# Tuning a helical minibinder against a bacterial nucleotidyltransferase domain

Target, a bacterial polymerase beta nucleotidyltransferase domain-containing protein: MSVPFSREHADIIKTILVRYPYSFFAFGSRVKGIHKTFSDLDLCYKEKIPDSVIATLLDDFEQSDLPFKVDIVAWQRCTPEFQQQIKNDLIPVETLWR

Starting design, an 80-residue minibinder: MSEAEKEEAAEKLERRVERLFKRIERAERKEGYKSFNLRKLLLRAEQAADILYSINPDSEEEYRKFIRRIDRFERKARAQ

Computed backbone of the complex, before any changes:
Amino acid sequence: MSVPFSREHADIIKTILVRYPYSFFAFGSRVKGIHKTFSDLDLCYKEKIPDSVIATLLDDFEQSDLPFKVDIVAWQRCTPEFQQQIKNDLIPVETLWR
Amino acid sequence: MSEAEKEEAAEKLERRVERLFKRIERAERKEGYKSFNLRKLLLRAEQAADILYSINPDSEEEYRKFIRRIDRFERKARAQ
């Protein structure tokens, strides 16, 4: 049983995301519990969020002390095939900090 | 955003897309065109390029180059 990330990393992610009034979902290896220590954190959003806001959010993660990359994709820009592959893995990102 | 903030964000996004292409090329060689990881990376690169053009339309030429590179990978994937 691997945890998605440490409390320290969770605090960093939470501190960044609270500045954005939008819902984000996690998917990928960290949700499945098969990640490595430095695996990406994969996030997805379904709301309409201005691209300038997403650019700022990506930069916030880039400049943070996280030792892994945070990647963000728009659900509506995913192919139906990709959506099908991840739809059952999507969980609200805040579910990952205990 | 100010013009200076838009230009800085665009430069960061260009670097992000270039880093994603390096990862895409490695994934292609190691995992092949049908891998989930490669498809994830391509979607990330396309979205980052779309955001780049959206926030800084002066980047149109860079945007078009990135989209053509993505399209080439996708065409190769379908041909396999």
């Amino acid at each position: 049983m691997s945890v998605p990330f440490s409390r320290e990393h969770a605090d960093i992610i939470k501190t960044i995301l609270v500045r954005y009034p939008y819902s984000f979902f996690a998917f990928g290896s960290r949700v499945k519990g098969i990640h490595k220590t430095f695996s990406d954190l994969d996030l997805c959003y379904k709301e309409k969020i201005p691209d300038s806001v997403i650019a700022t959010l990506l930069d916030d993660f880039e400049q943070s002390d996280l030792p892994f990359k945070v990647d963000i994709v728009a659900w509506q820009r995913c192919t139906p095939e990709f959506q099908q592959q991840i739809k059952n893995d999507l969980i609200p990102v805040e579910t990952l900090w205990r | 955003m100010s013009e200076a903030e838009k230009e800085e964000a665009a430069e960061k996004l260009e670097r992000r897309v270039e880093r994603l292409f390096k990862r895409i090329e490695r994934a292609e060689r190691k995992e092949g065109y049908k891998s989930f990881n490669l498809r994830k990376l391509l979607l990330r690169a396309e979205q980052a390029a779309d955001i780049l053009y959206s926030i800084n339309p002066d980047s149109e030429e860079e945007y078009r180059k990135f989209i053509r590179r993505i399209d080439r990978f996708e065409r190769k994937a379908r041909a396999q």

The site spans a target helix running through Asp51 to Gln63, a strand from Val70 to Ala74, and a patch around Cys78, Phe82 and Ile86. It is rich in acids, including the target's Asp40, Asp42, Asp59, Glu62, Asp71 and Glu81. The binder meets these with basic residues from helices 1 and 2, while helix 2 also lies against the strand and the patch.

All structures and binding outcomes here are computed predictions, not assay measurements. Each trial changes the parent, the best design so far, and is compared with it. Changes always refer to binder residues.

## The middle of helix 2

Trial 1 makes Leu43→Glu and Gln47→Lys. Computationally, this binder binds far less favorably than the parent. In the parent, Leu43 rests on the target's Cys78 and Phe82, while Gln47 lies against the target's Val73, Ala74 and Arg77 and hydrogen bonds to the Ala74 backbone. The variant cannot be placed reliably, so its contacts are unknown. A carboxylate on a nonpolar patch and a lysine near an arginine are both plausible liabilities.

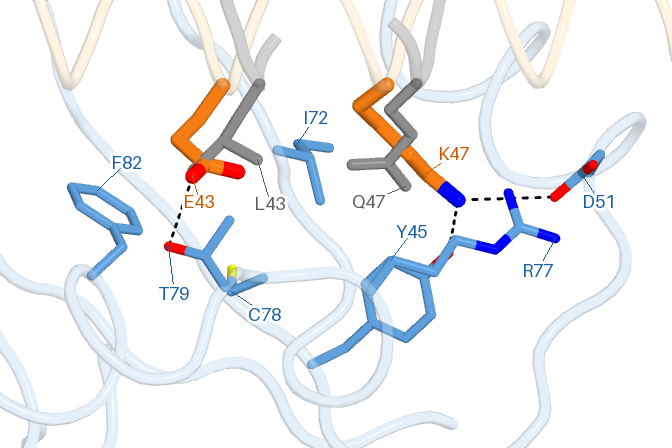
Leu43→Glu and Gln47→Lys near the target's Arg77, Cys78 and Phe82, with old side chains gray, new ones orange and target residues blue. Here and below, any dashes link polar atoms that lie close in one sampled model; the description keeps to bonds found in a majority of the models.

Trial 2, the Arg39→Tyr and Gln47→Phe variant, is predicted to bind the target much worse. Tyr39 trades a salt bridge with the target's Glu81 for a hydrogen bond to Thr79 and packing on Thr79 and Phe82. Phe47 spreads onto the target's Tyr45, Ile54 and Ile72 but cannot make the backbone hydrogen bond. The binder's Phe36 and Lys40 also lose some packing. Added aromatic contact seems a poor substitute for the polar interactions, though neither change is isolated.

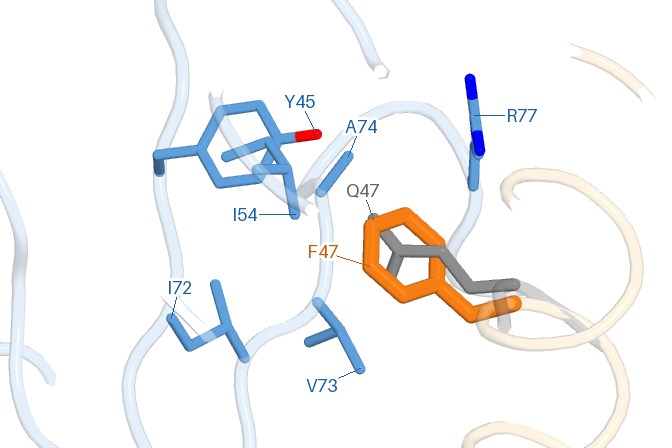
Gln47→Phe among the target's Tyr45, Ile54, Ile72, Val73, Ala74 and Arg77.

## Helix 1 and the aromatic contact

In trial 3, Arg19→Glu with Phe36→Ile appears to compromise predicted binding severely. Arg19, on helix 1, pairs with the target's Glu62, whereas Glu19 finds no lasting partner and brings negative charge toward an acidic surface. Phe36, on helix 2, covers the target's Phe82, Gln85 and Ile86, but the smaller isoleucine only grazes Gln85. This trial alone cannot say which loss matters more.

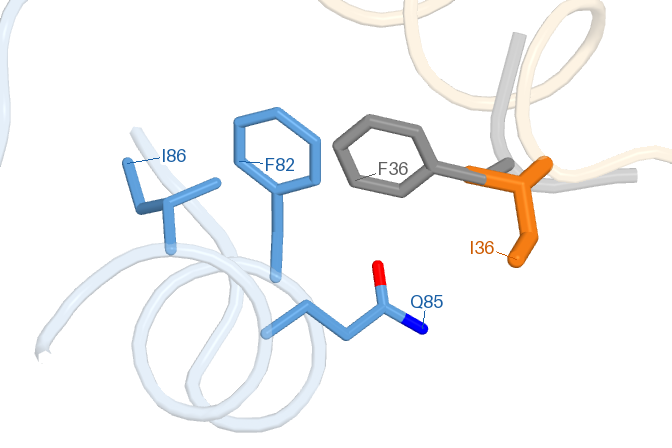
Phe36→Ile beside the target's Phe82, Gln85 and Ile86.

Trial 4 combines Lys12→Ala, Lys30→Arg and Ile67→Arg, which are predicted to preserve affinity. Alanine gives up Lys12's salt bridge and most of its packing with the target's Asp59. Positions 30 and 67 make no persistent target contact before or after. The Lys12 bridge looks dispensable, at least alongside these other changes, and the parent stays.

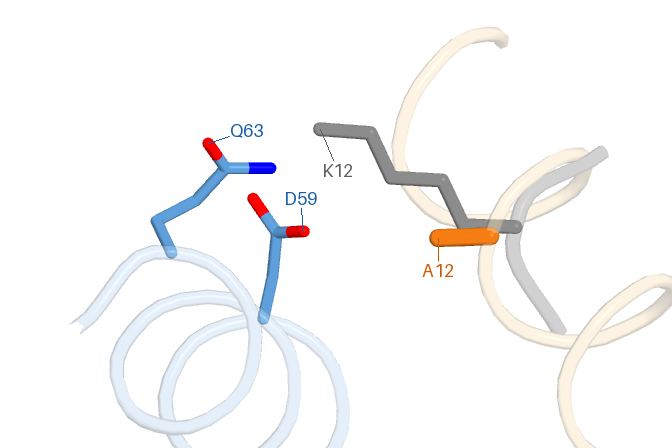
Lys12→Ala near the target's Asp59 and Gln63.

## Opposite the target strand

Trial 5 makes Arg44→Gln and Gln47→Val, and the computed binding is far less favorable than the parent's. Gln44 still packs on the target's Asp71 and hydrogen bonds to Asp42, but the salt bridges to Asp40 and Asp71 are gone. Short, branched Val47 hardly reaches the strand and loses the Ala74 hydrogen bond. A new contact between binder Ile51 and target Ala55 does not compensate. Position 47 is a recurring suspect, though it never changes alone.

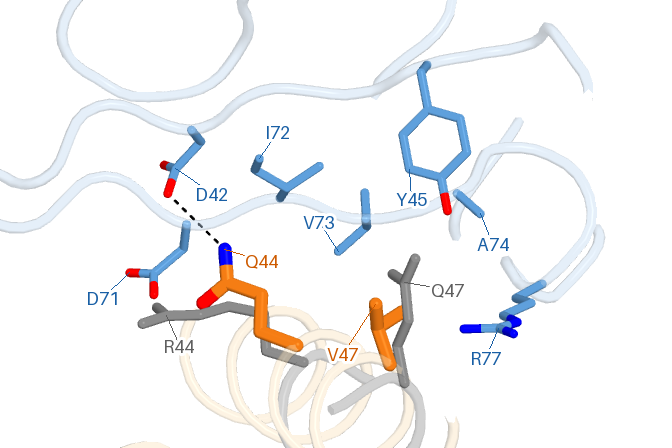
Arg44→Gln and Gln47→Val near the target's Asp42, Asp71, Val73, Ala74 and Arg77.

## The loop and helix 3

Trial 6, the Asn56→Asp, Asp58→Glu and Tyr63→Met variant, is modelled as binding worse. None of these positions, in the loop after helix 2 and in helix 3, holds a contact with the target in either design. Nearby, binder Ile55 loses its packing on target Asp51. The contacts explain little, so an effect on the binder's own structure or charge is only a guess.

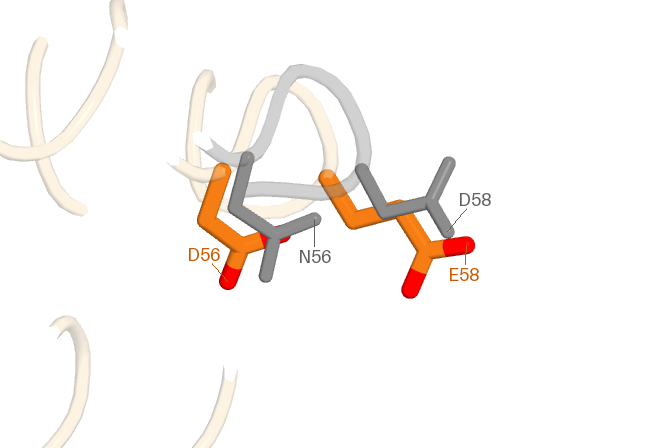
Asn56→Asp and Asp58→Glu, with no target residue close enough to draw.

## Along helix 2

In trial 7, Lys40→Ile appears neutral for predicted binding. Lysine packs on the target's Asp42 and Phe82 and forms a salt bridge with Asp42. Isoleucine keeps only the Phe82 contact, which suggests that the charge pair contributes little. The parent keeps Lys40.

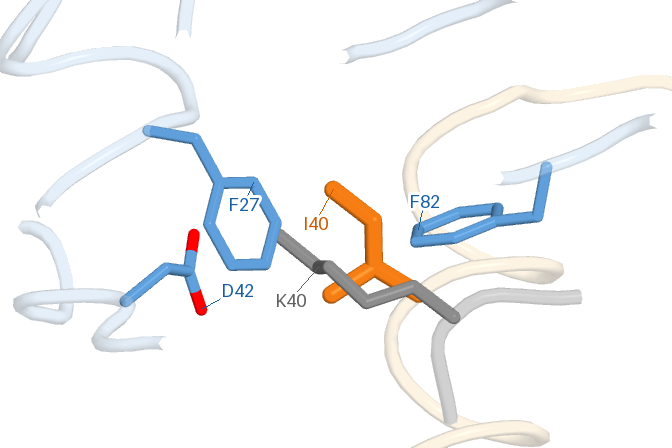
Lys40→Ile near the target's Phe27, Asp42 and Phe82.

Trial 8, Leu52→Ala, is predicted to enhance affinity. Neither side chain has a steady contact with the target, and the only interface difference is that binder Arg16 stops packing on target Leu58. The contacts do not account for the gain, although a smaller residue might let the binder's helices settle differently. This design becomes the parent.

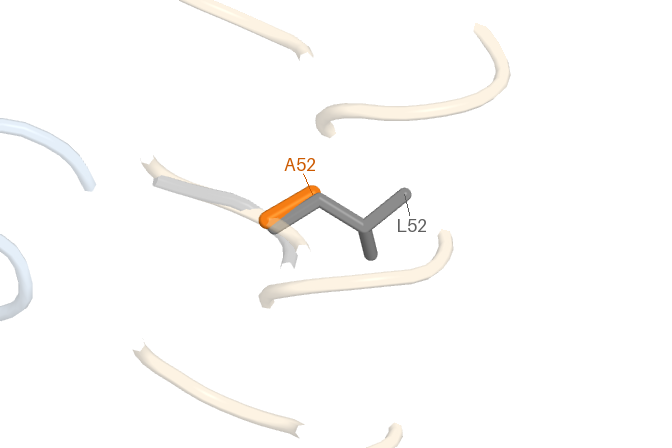
Leu52→Ala, with no target residue within drawing range.

## The start of helix 1

Trial 9 makes Glu8→Arg and Ala9→Leu, and this binder's computed binding compares favorably with the parent's. Neither old residue engages the target. Arg8 now forms a salt bridge with the target's Asp59, and Leu9 packs on Ala55 and Asp59. The binder's Met1 and Leu13 also come to rest on the target's Ser52 and Ala55, respectively. A complementary charge and a larger nonpolar side chain seem to extend the interface along the target helix. Both changes carry forward.

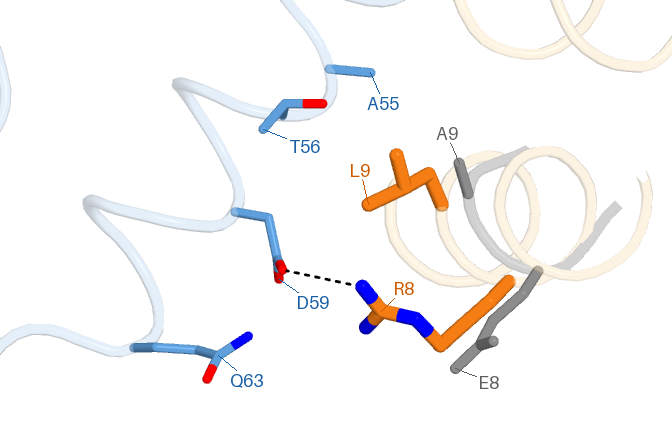
Glu8→Arg and Ala9→Leu facing the target's Ala55, Thr56, Asp59 and Gln63.

## The strand-facing side and end of helix 2

Trial 10, the Arg44→Ile, Glu46→Arg and Ala48→Asn variant, is predicted to bind better. Ile44 keeps the packing on the target's Asp71 without the salt bridge, and binder Arg23 now pairs with that aspartate. Asn48 just brushes the target's Leu58 and Ile72, while position 46 stays out of contact.

Binder Arg39 gains a hydrogen bond to target Gln85, and binder Gln47 gains one to the target's Arg77 backbone, although binder Leu43 leaves target Val73. The benefit may lie in this rearrangement or in the shift toward positive charge at position 46. No single change can be credited, and all three enter the parent.

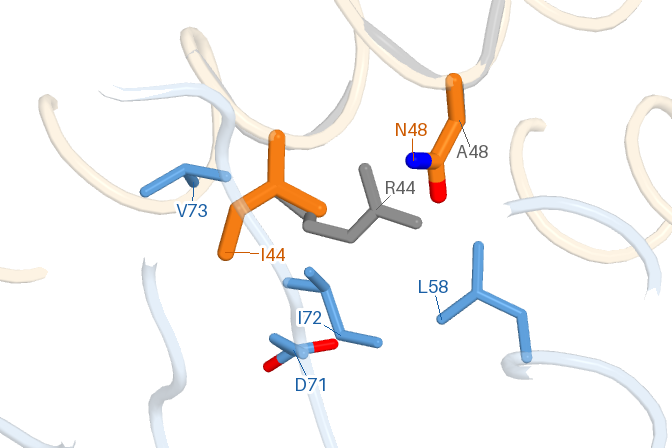
Arg44→Ile and Ala48→Asn near the target's Leu58, Asp71, Ile72 and Val73.

In trial 11, Ser54→Gly appears to leave predicted binding unchanged. Serine packs against and hydrogen bonds to the target's Asp51, which glycine scarcely touches. This hydrogen bond at the edge of the site seems to be worth little. Ser54 stays in the parent.

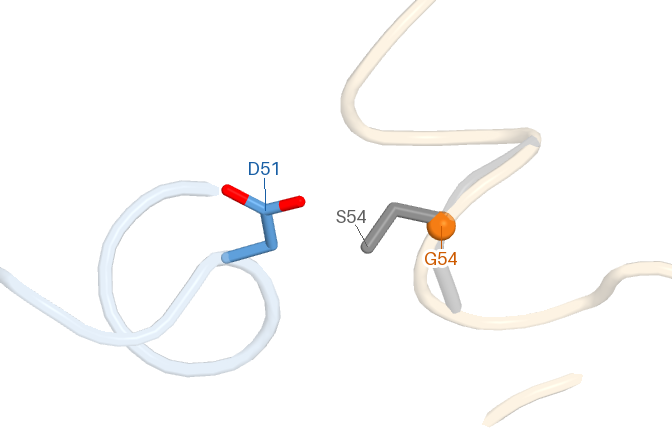
Ser54→Gly beside the target's Asp51.

## Around the target's Phe82

Trial 12 combines Arg39→Asn, Leu43→Phe and Ile55→Tyr, which are predicted to reduce affinity sharply. Asn39 packs on the target's Phe82 but loses the Glu81 salt bridge and Gln85 hydrogen bond. Phe43 keeps the leucine's partners and adds target Thr79. Tyr55 leaves target Asp51 and hydrogen bonds to the Ser52 backbone.

Elsewhere, binder Arg16 loses its bonds to the target's Asp71 and Val70 backbone, and binder Met1 leaves target Ser52. New contacts from the binder's Arg16, Phe36 and Lys40 do not make up for this. The bulkier rings may shift the binder, or the lost charge at position 39 may be the main cost.

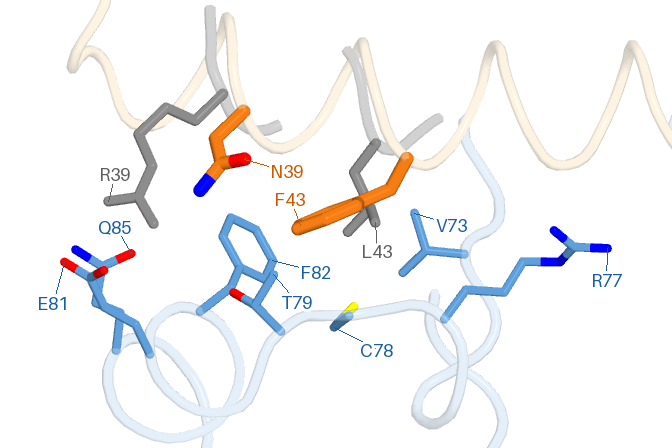
Arg39→Asn and Leu43→Phe near the target's Cys78, Thr79, Glu81, Phe82 and Gln85.

Trial 13 makes Lys40→Glu, and computationally it binds comparably to the parent. Glutamate replaces the salt bridge to the target's Asp42 with a like-charge approach, yet still packs on Phe82. As with isoleucine, the charge here appears unimportant. The parent is unchanged.

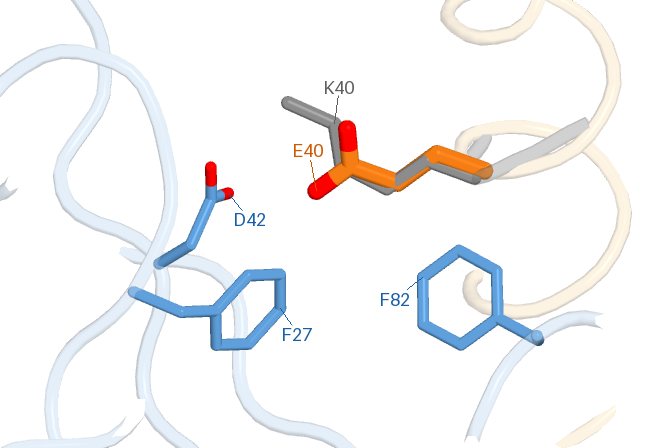
Lys40→Glu near the target's Phe27, Asp42 and Phe82.

Trial 14, the Lys12→Pro and Lys40→Asp variant, is expected to bind worse. Like glutamate, Asp40 of the binder sits near the target's Asp42 and packs on Phe82. Pro12 barely reaches target Asp59, and the binder's Met1 and Leu9 lose contact with target Ser52 and Asp59, respectively. Binder Arg39 also loses its hydrogen bond to target Gln85. Because Ala12 and Glu40 are tolerated in earlier trials, proline's disruption of helix 1 is the likelier cause, though the shorter aspartate may contribute.

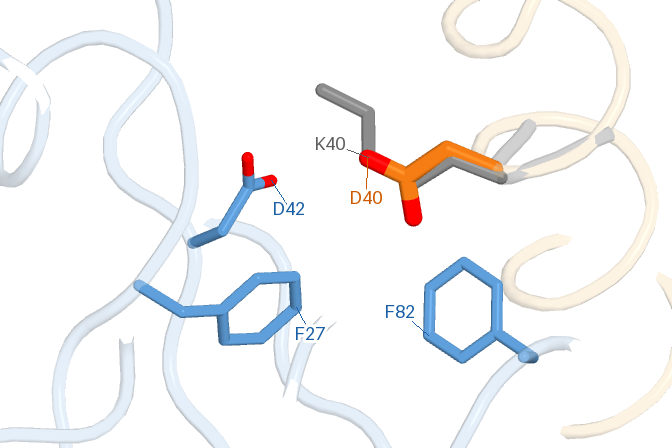
Lys40→Asp near the target's Phe27, Asp42 and Phe82.

## Around the target's Leu58 and Asp71

In trial 15, Arg16→Tyr, Ile44→Leu and Asn48→Val together appear neutral for predicted binding. Tyr16 packs on the target's Leu58, giving up salt bridges to Glu62 and Asp71 and the Val70 backbone hydrogen bond. Leu44 extends from target Asp71 onto Ile72 and Val73, while Val48 only skims Leu58.

Binder Leu13 and Phe36 gain packing, and binder Lys40 pairs with target Asp71. Against this, binder Met1 loses its contact and Gln47 its hydrogen bond to the target's Arg77. The gains may simply offset the losses, and the parent stands.

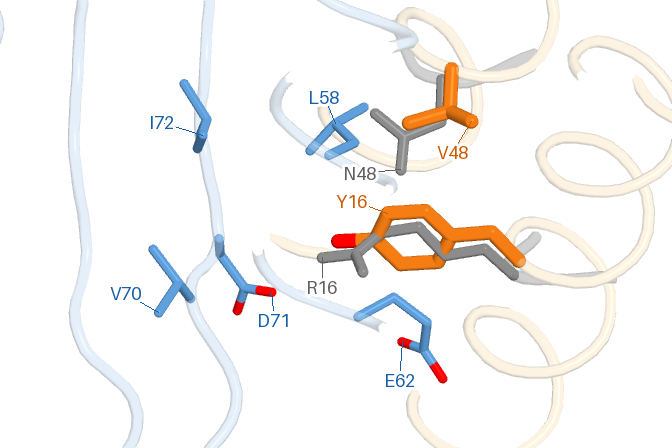
Arg16→Tyr and Asn48→Val near the target's Leu58, Glu62, Val70, Asp71 and Ile72.

## Both ends of helix 2

Trial 16, Arg39→Lys with Ser54→Lys, is predicted to maintain affinity. Lys39 keeps the salt bridge to the target's Glu81 but not the Gln85 hydrogen bond. Lys54 has only marginal contact with target Asp51, and binder Ile44 picks up target Val73. Set beside the tyrosine and asparagine variants, this suggests that positive charge is what counts at position 39. Neither change is adopted.

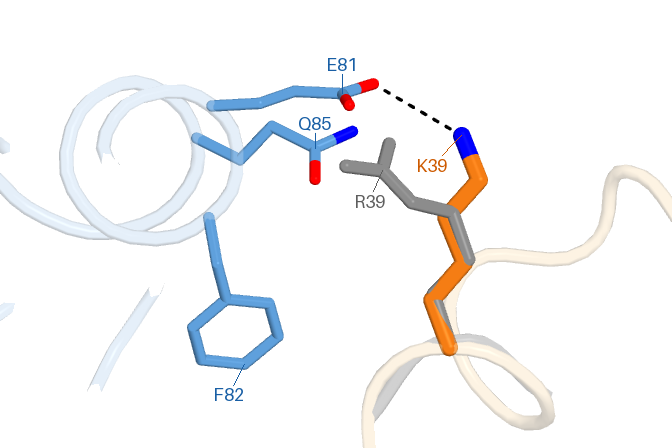
Arg39→Lys near the target's Glu81, Phe82 and Gln85.

Trial 17 makes Phe36→Ile alone, and its computed binding is comparable to the parent's. Isoleucine again withdraws from the target's Phe82 and Ile86 and only grazes Gln85, and binder Arg39 loses its hydrogen bond to Gln85. This tolerance points to Arg19→Glu as the main cost in trial 3, although the parents differ. Phe36 is retained.

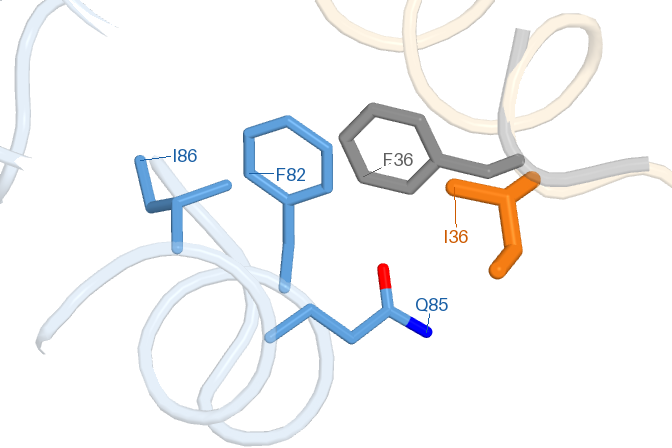
Phe36→Ile beside the target's Phe82, Gln85 and Ile86.

## The resulting design

The best design is the one from trial 10, carrying Glu8→Arg, Ala9→Leu, Arg44→Ile, Glu46→Arg, Ala48→Asn and Leu52→Ala. It is predicted to bind far better than the starting design, with a confidently modelled interface. In this model, Arg8 no longer holds a steady salt bridge to the target's Asp59.

Final sequence: MSEAEKERLAEKLERRVERLFKRIERAERKEGYKSFNLRKLLLIARQNADIAYSINPDSEEEYRKFIRRIDRFERKARAQ

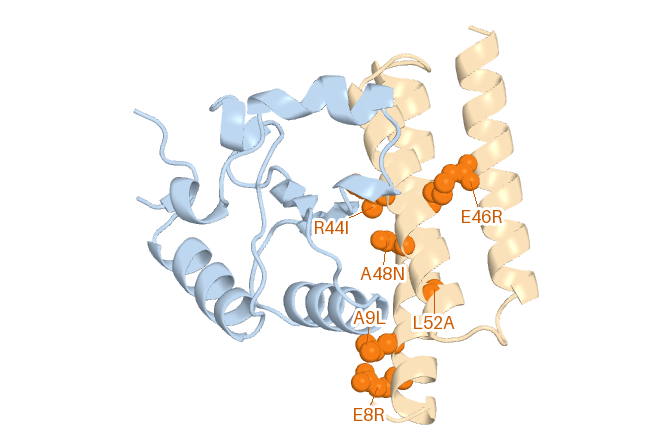
The final complex, with the target pale blue, the binder pale orange and side chains that differ from the start as orange spheres.

## What this target wants

The predictions favor a binder with a well-fitted helix 2 and basic residues facing the target's acids. On helix 2, they favor Gln47 for hydrogen bonding to the target's Ala74 backbone, Leu43 on Cys78 and Phe82, and arginine or lysine at position 39 for Glu81. These preferences are inferred from combined changes. Position 44 accommodates isoleucine or leucine when other binder residues pair with the target's Asp71, and position 52 does better as alanine than leucine.

On helix 1, the predictions favor Arg19 opposite the target's Glu62, Arg23 near Asp40 and Asp71, and the Arg8 and Leu9 pair along the target helix. Arg16 bridges the target's Glu62 and Asp71, but can give way to tyrosine in a design that gains other contacts. Binder positions 36, 40 and 54 touch the target yet tolerate substitution.

The predictions argue against an acid at binder position 19 or 43, proline within helix 1, a neutral residue at 39, and replacing Gln47. Added aromatic bulk on helix 2 is also disfavored in the combinations tried, even where it makes new contacts.